# Antibody changes against a Hyphomicrobiales YARHG domain-containing protein

Target sequence: MADQPCDQLWQQRNSIFKAGGYCFRTPRAIAAFGNAGCKYDNILDVPLSARDRQVVNDIQRIERIKACPR

Starting antibody Fv, numbered sequentially along each chain: VH: EVQLVESGGGVVQPGGSLRLSCAASGFDSDDYDDSWIRQAPGKGLEWVSGIFDLFANTYYRDSVKGRFTISRDNSRKTLYLQMNSLRAEDTAVYYCARRYYSEYDNELKYYWGQGTTVTVSS VL: DIVMTQTPLSLPVTPGEPASISCRSNQDYLPKLSKYAREWYLQKPGQSPRLLIYKVSNRASGVPDRFSGSGAGTDFTLRISRVEAEDVGVYYCMQLGPDHYTFGQGTKVDIK

In silico complex, binder last:
């Protein structure tokens, strides 16, 4: 995970939110994932399992240290 | 134009409380890594607390755990530091600082406010 | 405890001469991420700190070419190729940890 490029980390993190039904707000995320059938406008309302939440947290920690675009 | 403005500093006795505020303007997202960093008179920079990422996870230096609470109200665009059980060694200028990667500028940004002064003395 | 040690703590300089500040961590938080987790800051007299260098060697916007960063592992260096009067102030190294940041104690750069 630490060795992955920023784009790969970004895509992994946002694919979890896509699967959870998040309605993306940024042009980059909308272009990559689309909003068809999305359910949640607030990212904090997206139902993530404990495992998926931990994966998101781990990715975000790495993105912060690597100064990745979010 | 982005701006961070701290307020709420003052003089208190040991054991007292203060709440610092940091008003953020000109930012267009809620996904930032925000910190409080302090500087005692004549001393260096010391990171105190952070509120990081989408889930707003909070972190503290050991010497302030249980006494200080960082929080963020995104609707008011304000970062807070609640400081309880203050000690003389907490005397410092407190800066709020916001760290994020700007896609527009294609570089890391780390903005700092001007600071607010906290003095803890009998 | 993680400690960031800067040397020297005081650095009197003559304008036009080079200057070098070293920073050493007693250990890495995240060895695989160390090449990203190193930053330098300048606090000019009466001002808030500002970012100079991130990811060991990347200059922030508006930072002149005379500033450069290098290093690996626990040791990293800020170099000013030709010091100018406007460069006076206190320089801090900083290490990003997984959950916190750690600053060095600072190096005061003055004109002698």
């Amino acid at each position: 995970m630490a060795d992955q490029p920023c784009d790969q980390l970004w895509q992994q993190r946002n694919s979890i939110f896509k699967a959870g039904g998040y309605c993306f707000r940024t042009p980059r995320a909308i272009a990559a994932f689309g909003n068809a059938g999305c359910k949640y406008d607030n990212i904090l309302d997206v139902p993530l399992s404990a495992r998926d939440r931990q994966v998101v947290n781990d990715i975000q920690r790495i993105e912060r240290i690597k100064a990745c675009p979010r | 134009e982005v701006q961070l403005v701290e307020s709420g500093g003052g003089v208190v006795q040991p054991g007292g409380s203060l709440r610092l505020s940091c008003a953020a303007s000109g930012f267009d997202s809620d996904d930032y890594d925000d910190s409080w960093i302090r500087q005692a008179p004549g001393k260096g920079l010391e990171w105190v607390s952070g509120i990081f990422d989408l889930f707003a996870n909070t972190y503290y230096r050991d010497s302030v755990k249980g006494r200080f609470t960082i929080s963020r109200d995104n609707s008011r665009k304000t970062l807070y530091l609640q400081m309880n059980s203050l000690r003389a060694e907490d005397t410092a200028v407190y800066y709020c600082a916001r760290r994020y990667y700007s896609e527009y500028d294609n570089e890391l940004k780390y903005y700092w406010g001007q600071g607010t002064t906290v003095t803890v003395s009998s | 405890d993680i400690v960031m040690t800067q040397t020297p703590l005081s650095l009197p300089v003559t304008p036009g001469e080079p200057a070098s500040i070293s920073c050493r961590s007693n250990q890495d938080y995240l060895p695989k991420l160390s090449k990203y987790a190193r930053e330098w800051y300048l606090q000019k007299p009466g001002q808030s700190p500002r970012l100079l260098i991130y990811k060991v060697s990347n200059r922030a916007s508006g930072v002149p070419d005379r500033f450069s960063g290098s290093g690996a592992g626990t040791d990293f260096t800020l170099r000013i190729s030709r010091v100018e009067a406007e460069d006076v102030g206190v320089y801090y190294c900083m290490q990003l940890g997984p959950d916190h940041y750690t600053f060095g104690q600072g190096t005061k750069v003055d004109i002698k």

All structures and binding effects here are model predictions, and experiments could show something different.

## Heavy-chain p.Leu54Pro and p.Asn57Tyr

Problem: How do these two CDR-H2 changes compare with the starting design, our first incumbent?

Solution: Predicted binding is weaker, and both are dropped. Proline keeps leucine's contacts with target Ile43 and Gln60 but loses Phe17, while tyrosine replaces a hydrogen bond to target Asn57 with packing. Heavy-chain Asp53 also loses two salt bridges, though heavy-chain Asp33 gains one. Lost polar pairings may contribute.

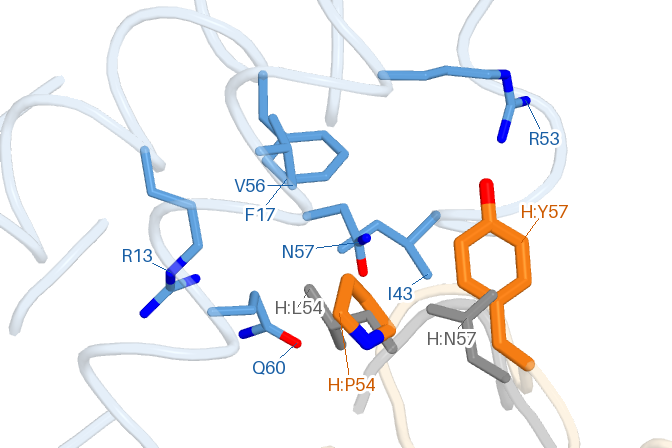
Heavy-chain p.Leu54Pro and p.Asn57Tyr, old side chains gray and new ones orange, with target Phe17, Ile43, Asn57 and Gln60 in blue. Here and below, any dashes link polar atoms that lie close in one sampled model; the text follows the consensus of the predictions, so the two can differ.

## Heavy-chain p.Asp33Glu and p.Glu103Tyr

Problem: What follows from a longer acid in CDR-H1 and an aromatic ring in CDR-H3?

Solution: Predicted affinity is about the same, so neither stays. Glu33, like aspartate, lies against target Arg64 and pairs with Arg70. Tyr103 still touches target Pro69 and trades a salt bridge with Arg28 for packing, suggesting that this bridge is dispensable.

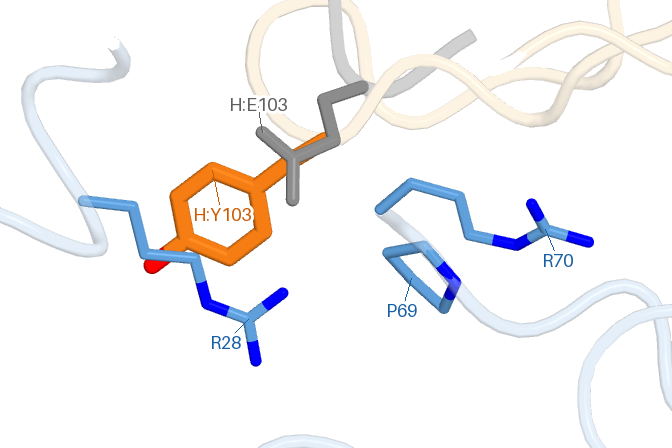
Heavy-chain p.Glu103Tyr with target Arg28, Pro69 and Arg70.

## Heavy-chain p.Asp31Met and p.Leu54Val

Problem: How does a mutant with methionine in CDR-H1 and valine in CDR-H2 fare?

Solution: Predicted binding is stronger, making this mutant the incumbent. Met31 packs against target Arg70 where aspartate formed a salt bridge; arginine's long side chain can accommodate nonpolar partners. The smaller Val54 retains target Phe17, Ile43 and Gln60 and adds a backbone hydrogen bond to Gln60. Either change could be responsible.

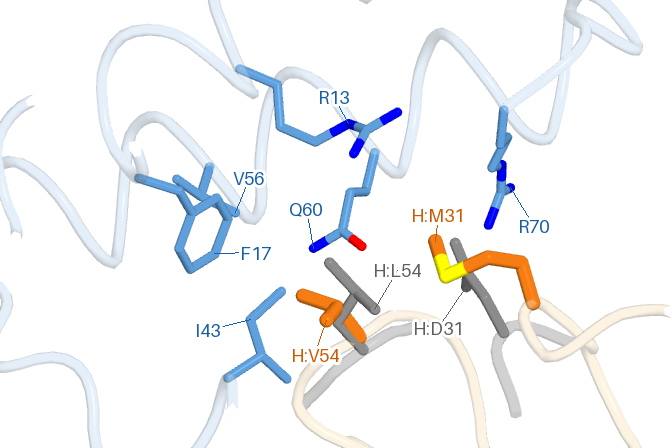
Heavy-chain p.Leu54Val and p.Asp31Met with target Phe17, Ile43, Gln60 and Arg70.

## Heavy-chain p.Asp33Glu and light-chain p.Tyr36Ser

Problem: What happens when the longer CDR-H1 acid accompanies serine in CDR-L1?

Solution: Predicted affinity decreases, and the incumbent stands. Glu33 preserves its partners, but serine reaches only target Lys66, whereas tyrosine also covered Ile65. Two other binder residues lose target Ala67. Uncovering nonpolar surface is a plausible cost.

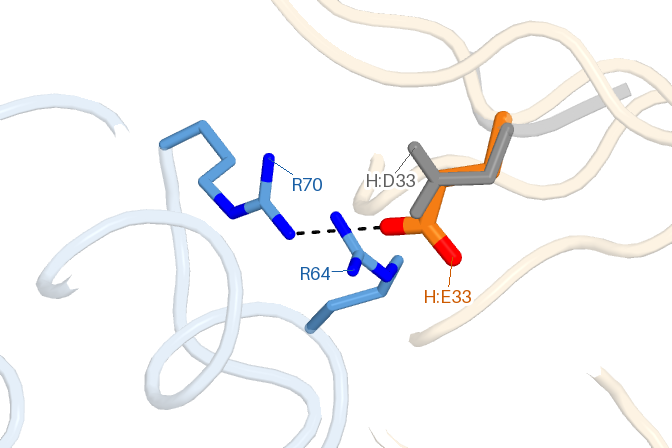
Heavy-chain p.Asp33Glu with target Arg64 and Arg70.

## Heavy-chain p.Phe52Leu and light-chain p.Tyr36Asn

Problem: What is the effect of replacing one ring each in CDR-H2 and CDR-L1?

Solution: Predicted binding is much weaker, so both are discarded. Asn36, like serine, misses target Ile65. Leu52 still meets target Arg64 but has no aromatic face to offer its charged group. The binder's salt bridges from heavy-chain Asp53 to target Arg70 and from light-chain Asp99 to target Arg61 also disappear.

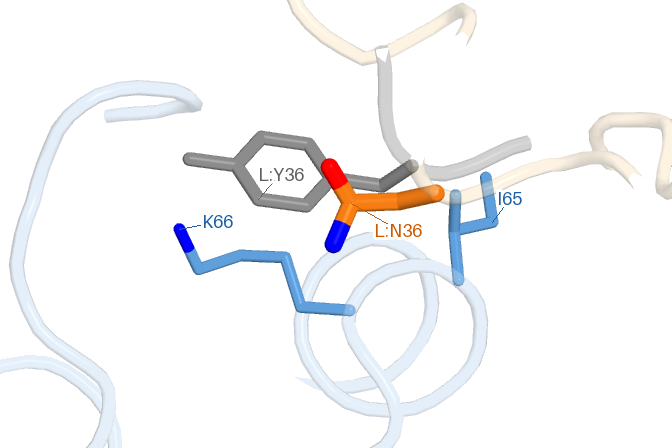
Light-chain p.Tyr36Asn with target Ile65 and Lys66.

## Heavy-chain p.Phe52Leu and p.Asn57Ala

Problem: How does that leucine fare alongside alanine in the same loop?

Solution: Predicted affinity decreases sharply, and neither is kept. Ala57 cannot maintain the hydrogen bond to target Asn57. Leu52 adds a backbone hydrogen bond to target Arg64, yet the same two salt bridges vanish. The repetition casts suspicion on leucine, although it never appears alone.

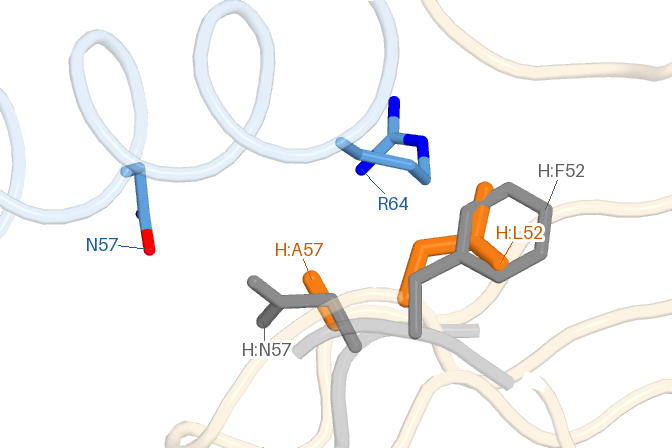
Heavy-chain p.Phe52Leu and p.Asn57Ala with target Asn57 and Arg64.

## Light-chain p.Pro98Phe and p.Asp99Gln

Problem: What if CDR-L3 gains a ring and loses a charge?

Solution: The incumbent remains, as predicted binding hardly shifts. Phe98 keeps proline's contact with target Arg61 and backbone hydrogen bond to Arg64, and adds Ile65. Neutral Gln99 gives up the salt bridge to target Arg61. Gain and loss may cancel.

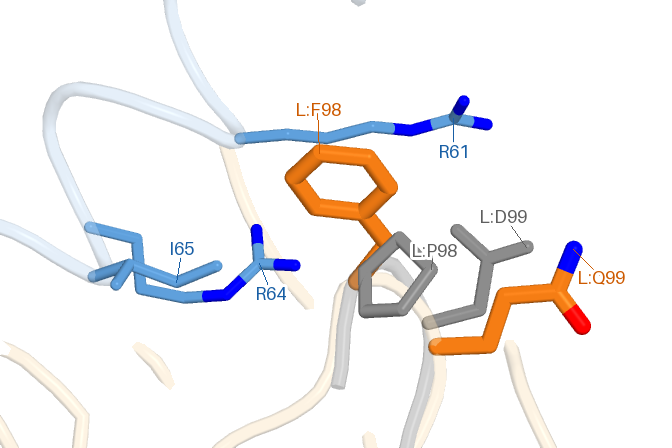
Light-chain p.Pro98Phe and p.Asp99Gln with target Arg61, Arg64 and Ile65.

## Heavy-chain p.Asp33Glu and p.Tyr101Asn

Problem: Does asparagine in CDR-H3, paired with the longer CDR-H1 acid, alter the prediction?

Solution: Predicted affinity is essentially level, and neither change advances. Glu33 again mimics aspartate. Asn101 keeps tyrosine's contacts with target Cys68 and Pro69 and hydrogen-bonds to the backbone of Ala67 and Arg70. Polar contacts apparently can stand in for the ring here.

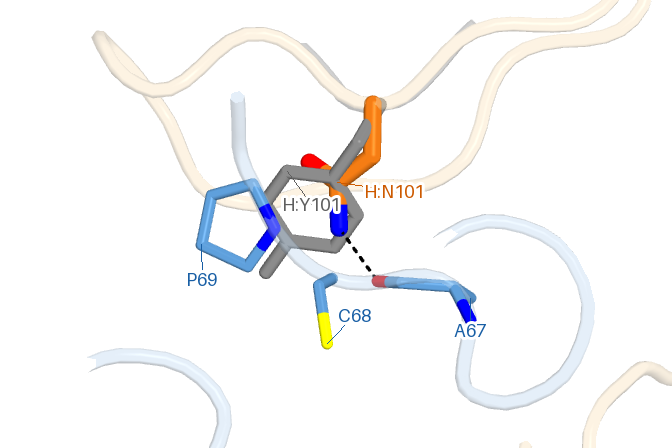
Heavy-chain p.Tyr101Asn with target Ala67, Cys68 and Pro69.

## Heavy-chain p.Glu103Asp and light-chain p.Leu33Tyr

Problem: What do a shorter CDR-H3 acid and a bulkier CDR-L1 residue do?

Solution: Predicted binding is comparable, leaving the incumbent in place. Either acid only grazes the target. Tyr33 keeps target Ile62 but exchanges Ala2, Ile65 and Lys66 for Asp3. New light-chain hydrogen bonds to target Met1 and Asp3 may compensate.

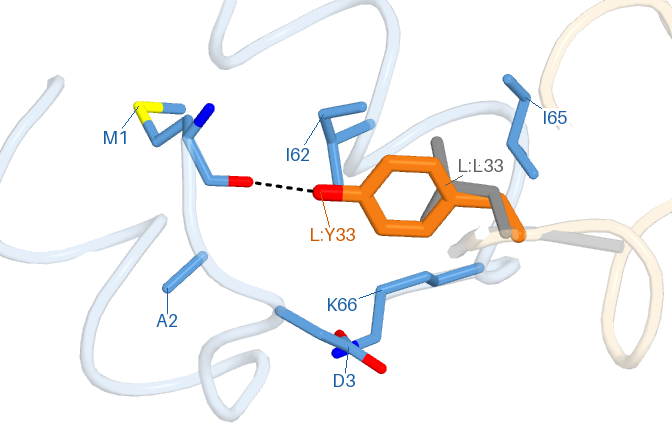
Light-chain p.Leu33Tyr with target Ala2, Asp3, Ile62, Ile65 and Lys66.

## Heavy-chain p.Phe55Trp and light-chain p.Asp99Glu

Problem: How does enlarging one residue each in CDR-H2 and CDR-L3 affect binding?

Solution: Predicted affinity decreases, so both are rejected. Trp55 covers the same patch as phenylalanine: target Phe17, Leu48, Arg53, Val56 and Asn57. Glu99 loses the bridge to target Arg61 despite keeping its charge. The glutamine mutant tolerated that loss, so tryptophan's bulk may also matter.

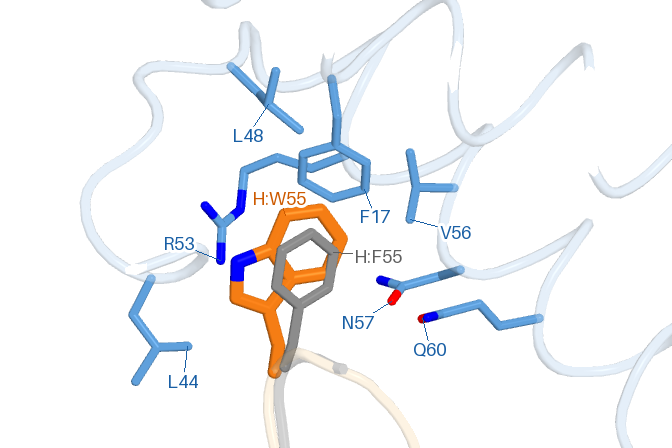
Heavy-chain p.Phe55Trp with target Phe17, Leu48, Arg53, Val56 and Asn57.

## Heavy-chain p.Phe55Thr and light-chain p.Leu96Ile

Problem: What about threonine at that CDR-H2 position, with isoleucine in CDR-L3?

Solution: Predicted binding is about as strong as before, and neither is adopted. Thr55 retains only target Phe17 from the patch but hydrogen-bonds to Gln60, perhaps offsetting the lost packing. Ile96, like leucine, rests on target Ile65.

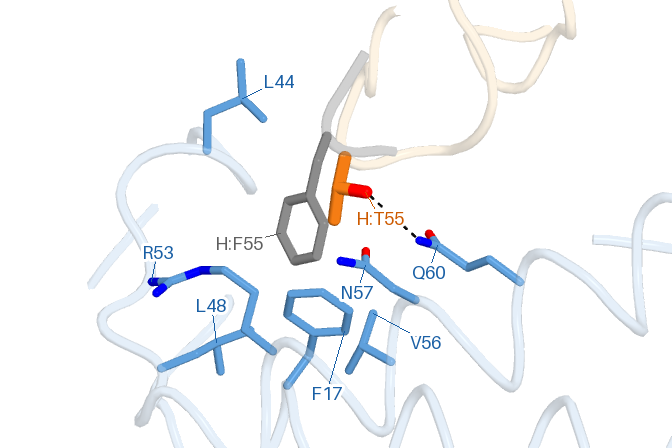
Heavy-chain p.Phe55Thr with target Phe17, Val56 and Gln60.

## Heavy-chain p.Phe52Trp and p.Leu108Ser

Problem: How does a larger CDR-H2 ring combine with serine in CDR-H3?

Solution: Predicted affinity barely moves, and the incumbent holds. Ser108 abandons leucine's contact with target Ala67, while Trp52 stays against target Arg64. Set beside both leucine mutants, this suggests that heavy-chain position 52 prefers an aromatic ring.

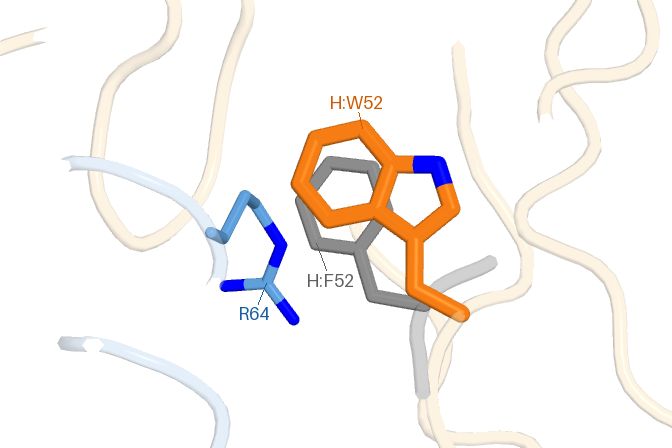
Heavy-chain p.Phe52Trp with target Arg64.

## Light-chain p.Tyr54Arg and p.Tyr101Asp

Problem: What comes of replacing tyrosines in the framework and CDR-L3 with charged residues?

Solution: Predicted binding is similar, so neither is retained. Arg54 loses tyrosine's contact with target Ala67. Asp101 turns a glancing contact with target Arg64 into a salt bridge, but heavy-chain Asp53 loses its bridges to target Arg64 and Arg70. The acids may be competing.

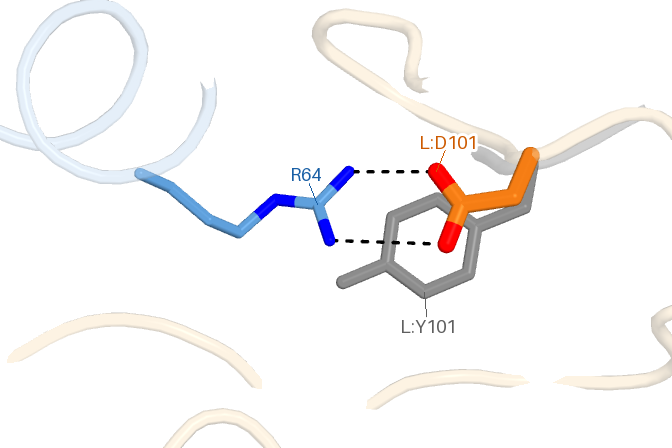
Light-chain p.Tyr101Asp with target Arg64.

## Heavy-chain p.Val54Pro and light-chain p.Pro98Trp

Problem: What results when proline enters CDR-H2 and gives way to tryptophan in CDR-L3?

Solution: Predicted affinity increases, and this mutant becomes the incumbent. Trp98 spans target Arg61 and Ile65, though the backbone hydrogen bond to Arg64 goes. Pro54 keeps target Phe17 and Gln60 but loses Ile43 and the hydrogen bond to Gln60. Heavy-chain Asp33 takes over Asp53's bridge to target Arg64. Broader light-chain packing may help, but neither change is isolated.

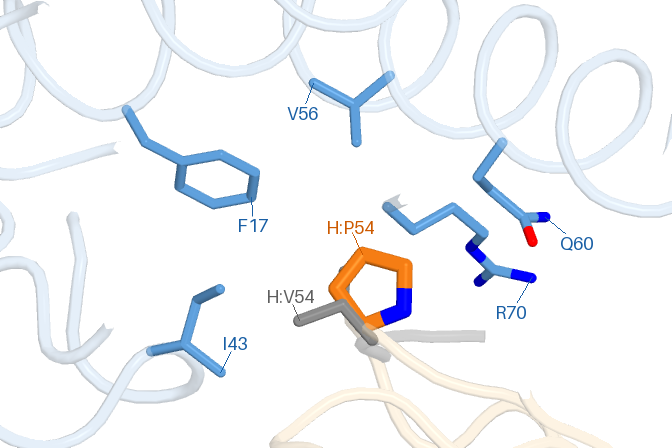
Heavy-chain p.Val54Pro with target Phe17, Ile43 and Gln60.

## Heavy-chain p.Phe55Gly and light-chain p.Trp98Leu

Problem: How does the new incumbent respond to smaller residues in CDR-H2 and CDR-L3?

Solution: Predicted binding is weaker, and both rings stay. Gly55, lacking a side chain, leaves phenylalanine's patch, and heavy-chain Pro54 shifts from target Phe17 and Gln60 to Ile43 and Leu44. Leu98 regains the backbone hydrogen bond to target Arg64 but loses Ile65. Reduced packing at either site could explain the result.

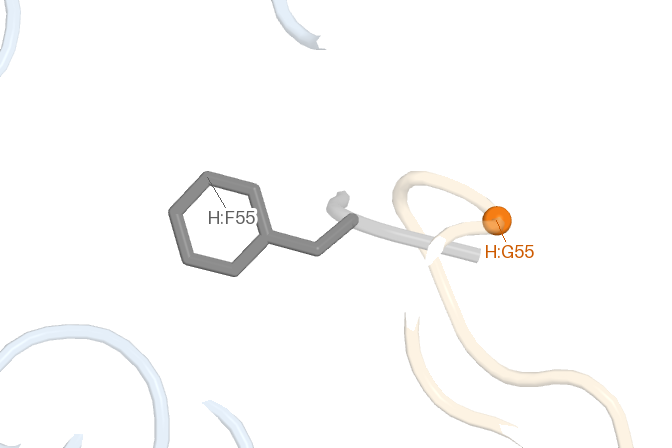
Heavy-chain p.Phe55Gly, with the old binder overlaid on the new pose and no target residue near enough to draw.

## Heavy-chain p.Phe55Val and light-chain p.Leu33Phe

Problem: What if CDR-H2 loses a ring while CDR-L1 gains one?

Solution: With predicted affinity nearly unchanged, the incumbent stays. Val55 holds target Arg53, Val56 and Asn57 but releases Phe17 and Leu48. Phe33 keeps all of leucine's partners. Partial coverage of the heavy-chain patch seems sufficient in this pairing.

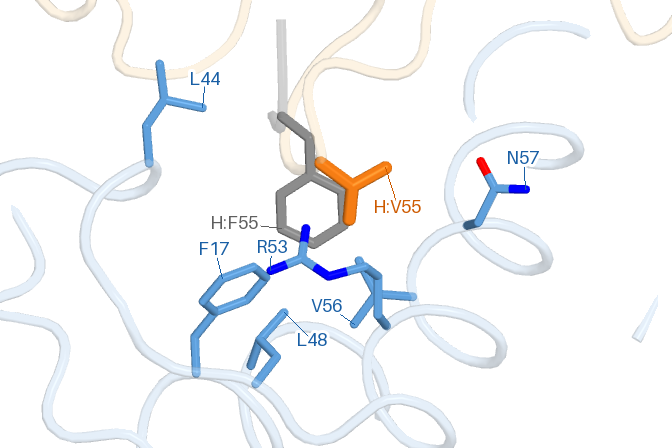
Heavy-chain p.Phe55Val with target Phe17, Leu48, Arg53, Val56 and Asn57.

## Heavy-chain p.Phe55Trp and light-chain p.Tyr54Ile

Problem: How does the CDR-H2 tryptophan fare with isoleucine in the framework?

Solution: Predicted binding is far weaker, and neither is carried forward. Trp55 keeps the patch and hydrogen-bonds to target Asn57. Ile54 scarcely reaches target Ala67, which heavy-chain Tyr101 also loses. These contacts do not explain so large a drop, particularly as the light-chain arginine mutant tolerated losing that Ala67 contact.

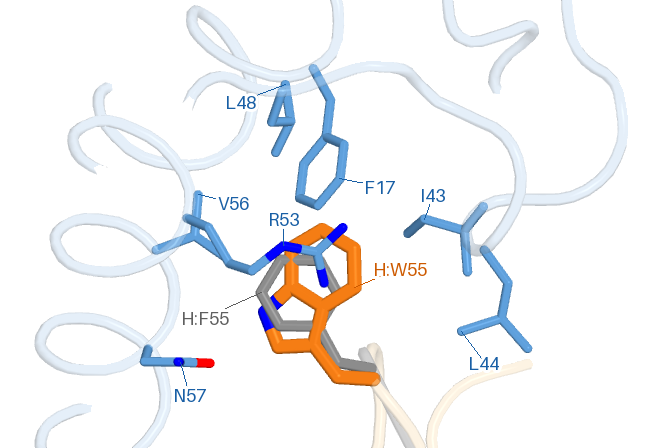
Heavy-chain p.Phe55Trp with target Phe17, Leu48, Arg53, Val56 and Asn57.

## What the predictions favor

The best design carries heavy-chain p.Asp31Met and p.Leu54Pro with light-chain p.Pro98Trp. Its modelled interface is confident, and its predicted binding is stronger than the starting design's.

Final sequence: VH: EVQLVESGGGVVQPGGSLRLSCAASGFDSDMYDDSWIRQAPGKGLEWVSGIFDPFANTYYRDSVKGRFTISRDNSRKTLYLQMNSLRAEDTAVYYCARRYYSEYDNELKYYWGQGTTVTVSS VL: DIVMTQTPLSLPVTPGEPASISCRSNQDYLPKLSKYAREWYLQKPGQSPRLLIYKVSNRASGVPDRFSGSGAGTDFTLRISRVEAEDVGVYYCMQLGWDHYTFGQGTKVDIK

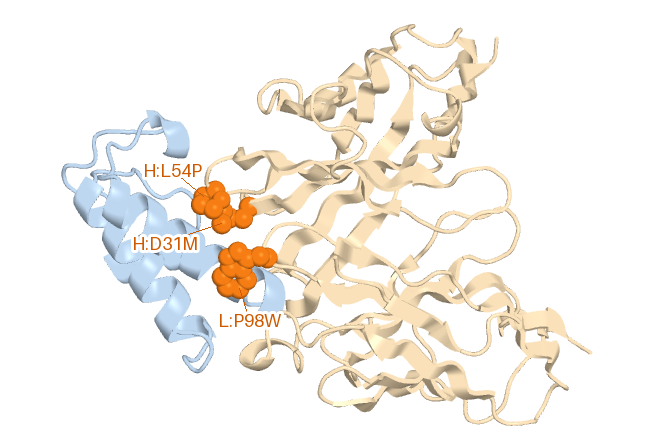
The final complex, with the target pale blue, the binder pale orange and side chains that differ from the start as orange spheres.

Because changes come in pairs, individual preferences remain inferences. The predictions favor aromatic rings along the target helix bearing Arg61, Arg64 and Ile65: phenylalanine or tryptophan at heavy-chain 52, tyrosine at light-chain 36 and tryptophan at light-chain 98. Target Arg70 accepts methionine at heavy-chain 31 beside an acid at 33, and extra salt bridges bring no automatic gain.

Near target Phe17 and Gln60, the predictions favor compact valine or proline at heavy-chain 54, depending on the accompanying changes. Heavy-chain 55 suits phenylalanine and tolerates valine or threonine, while asparagine at 57 preserves a hydrogen bond to target Asn57.

They argue against leucine at heavy-chain 52, tryptophan or glycine at heavy-chain 55, and small polar residues in place of light-chain Tyr36.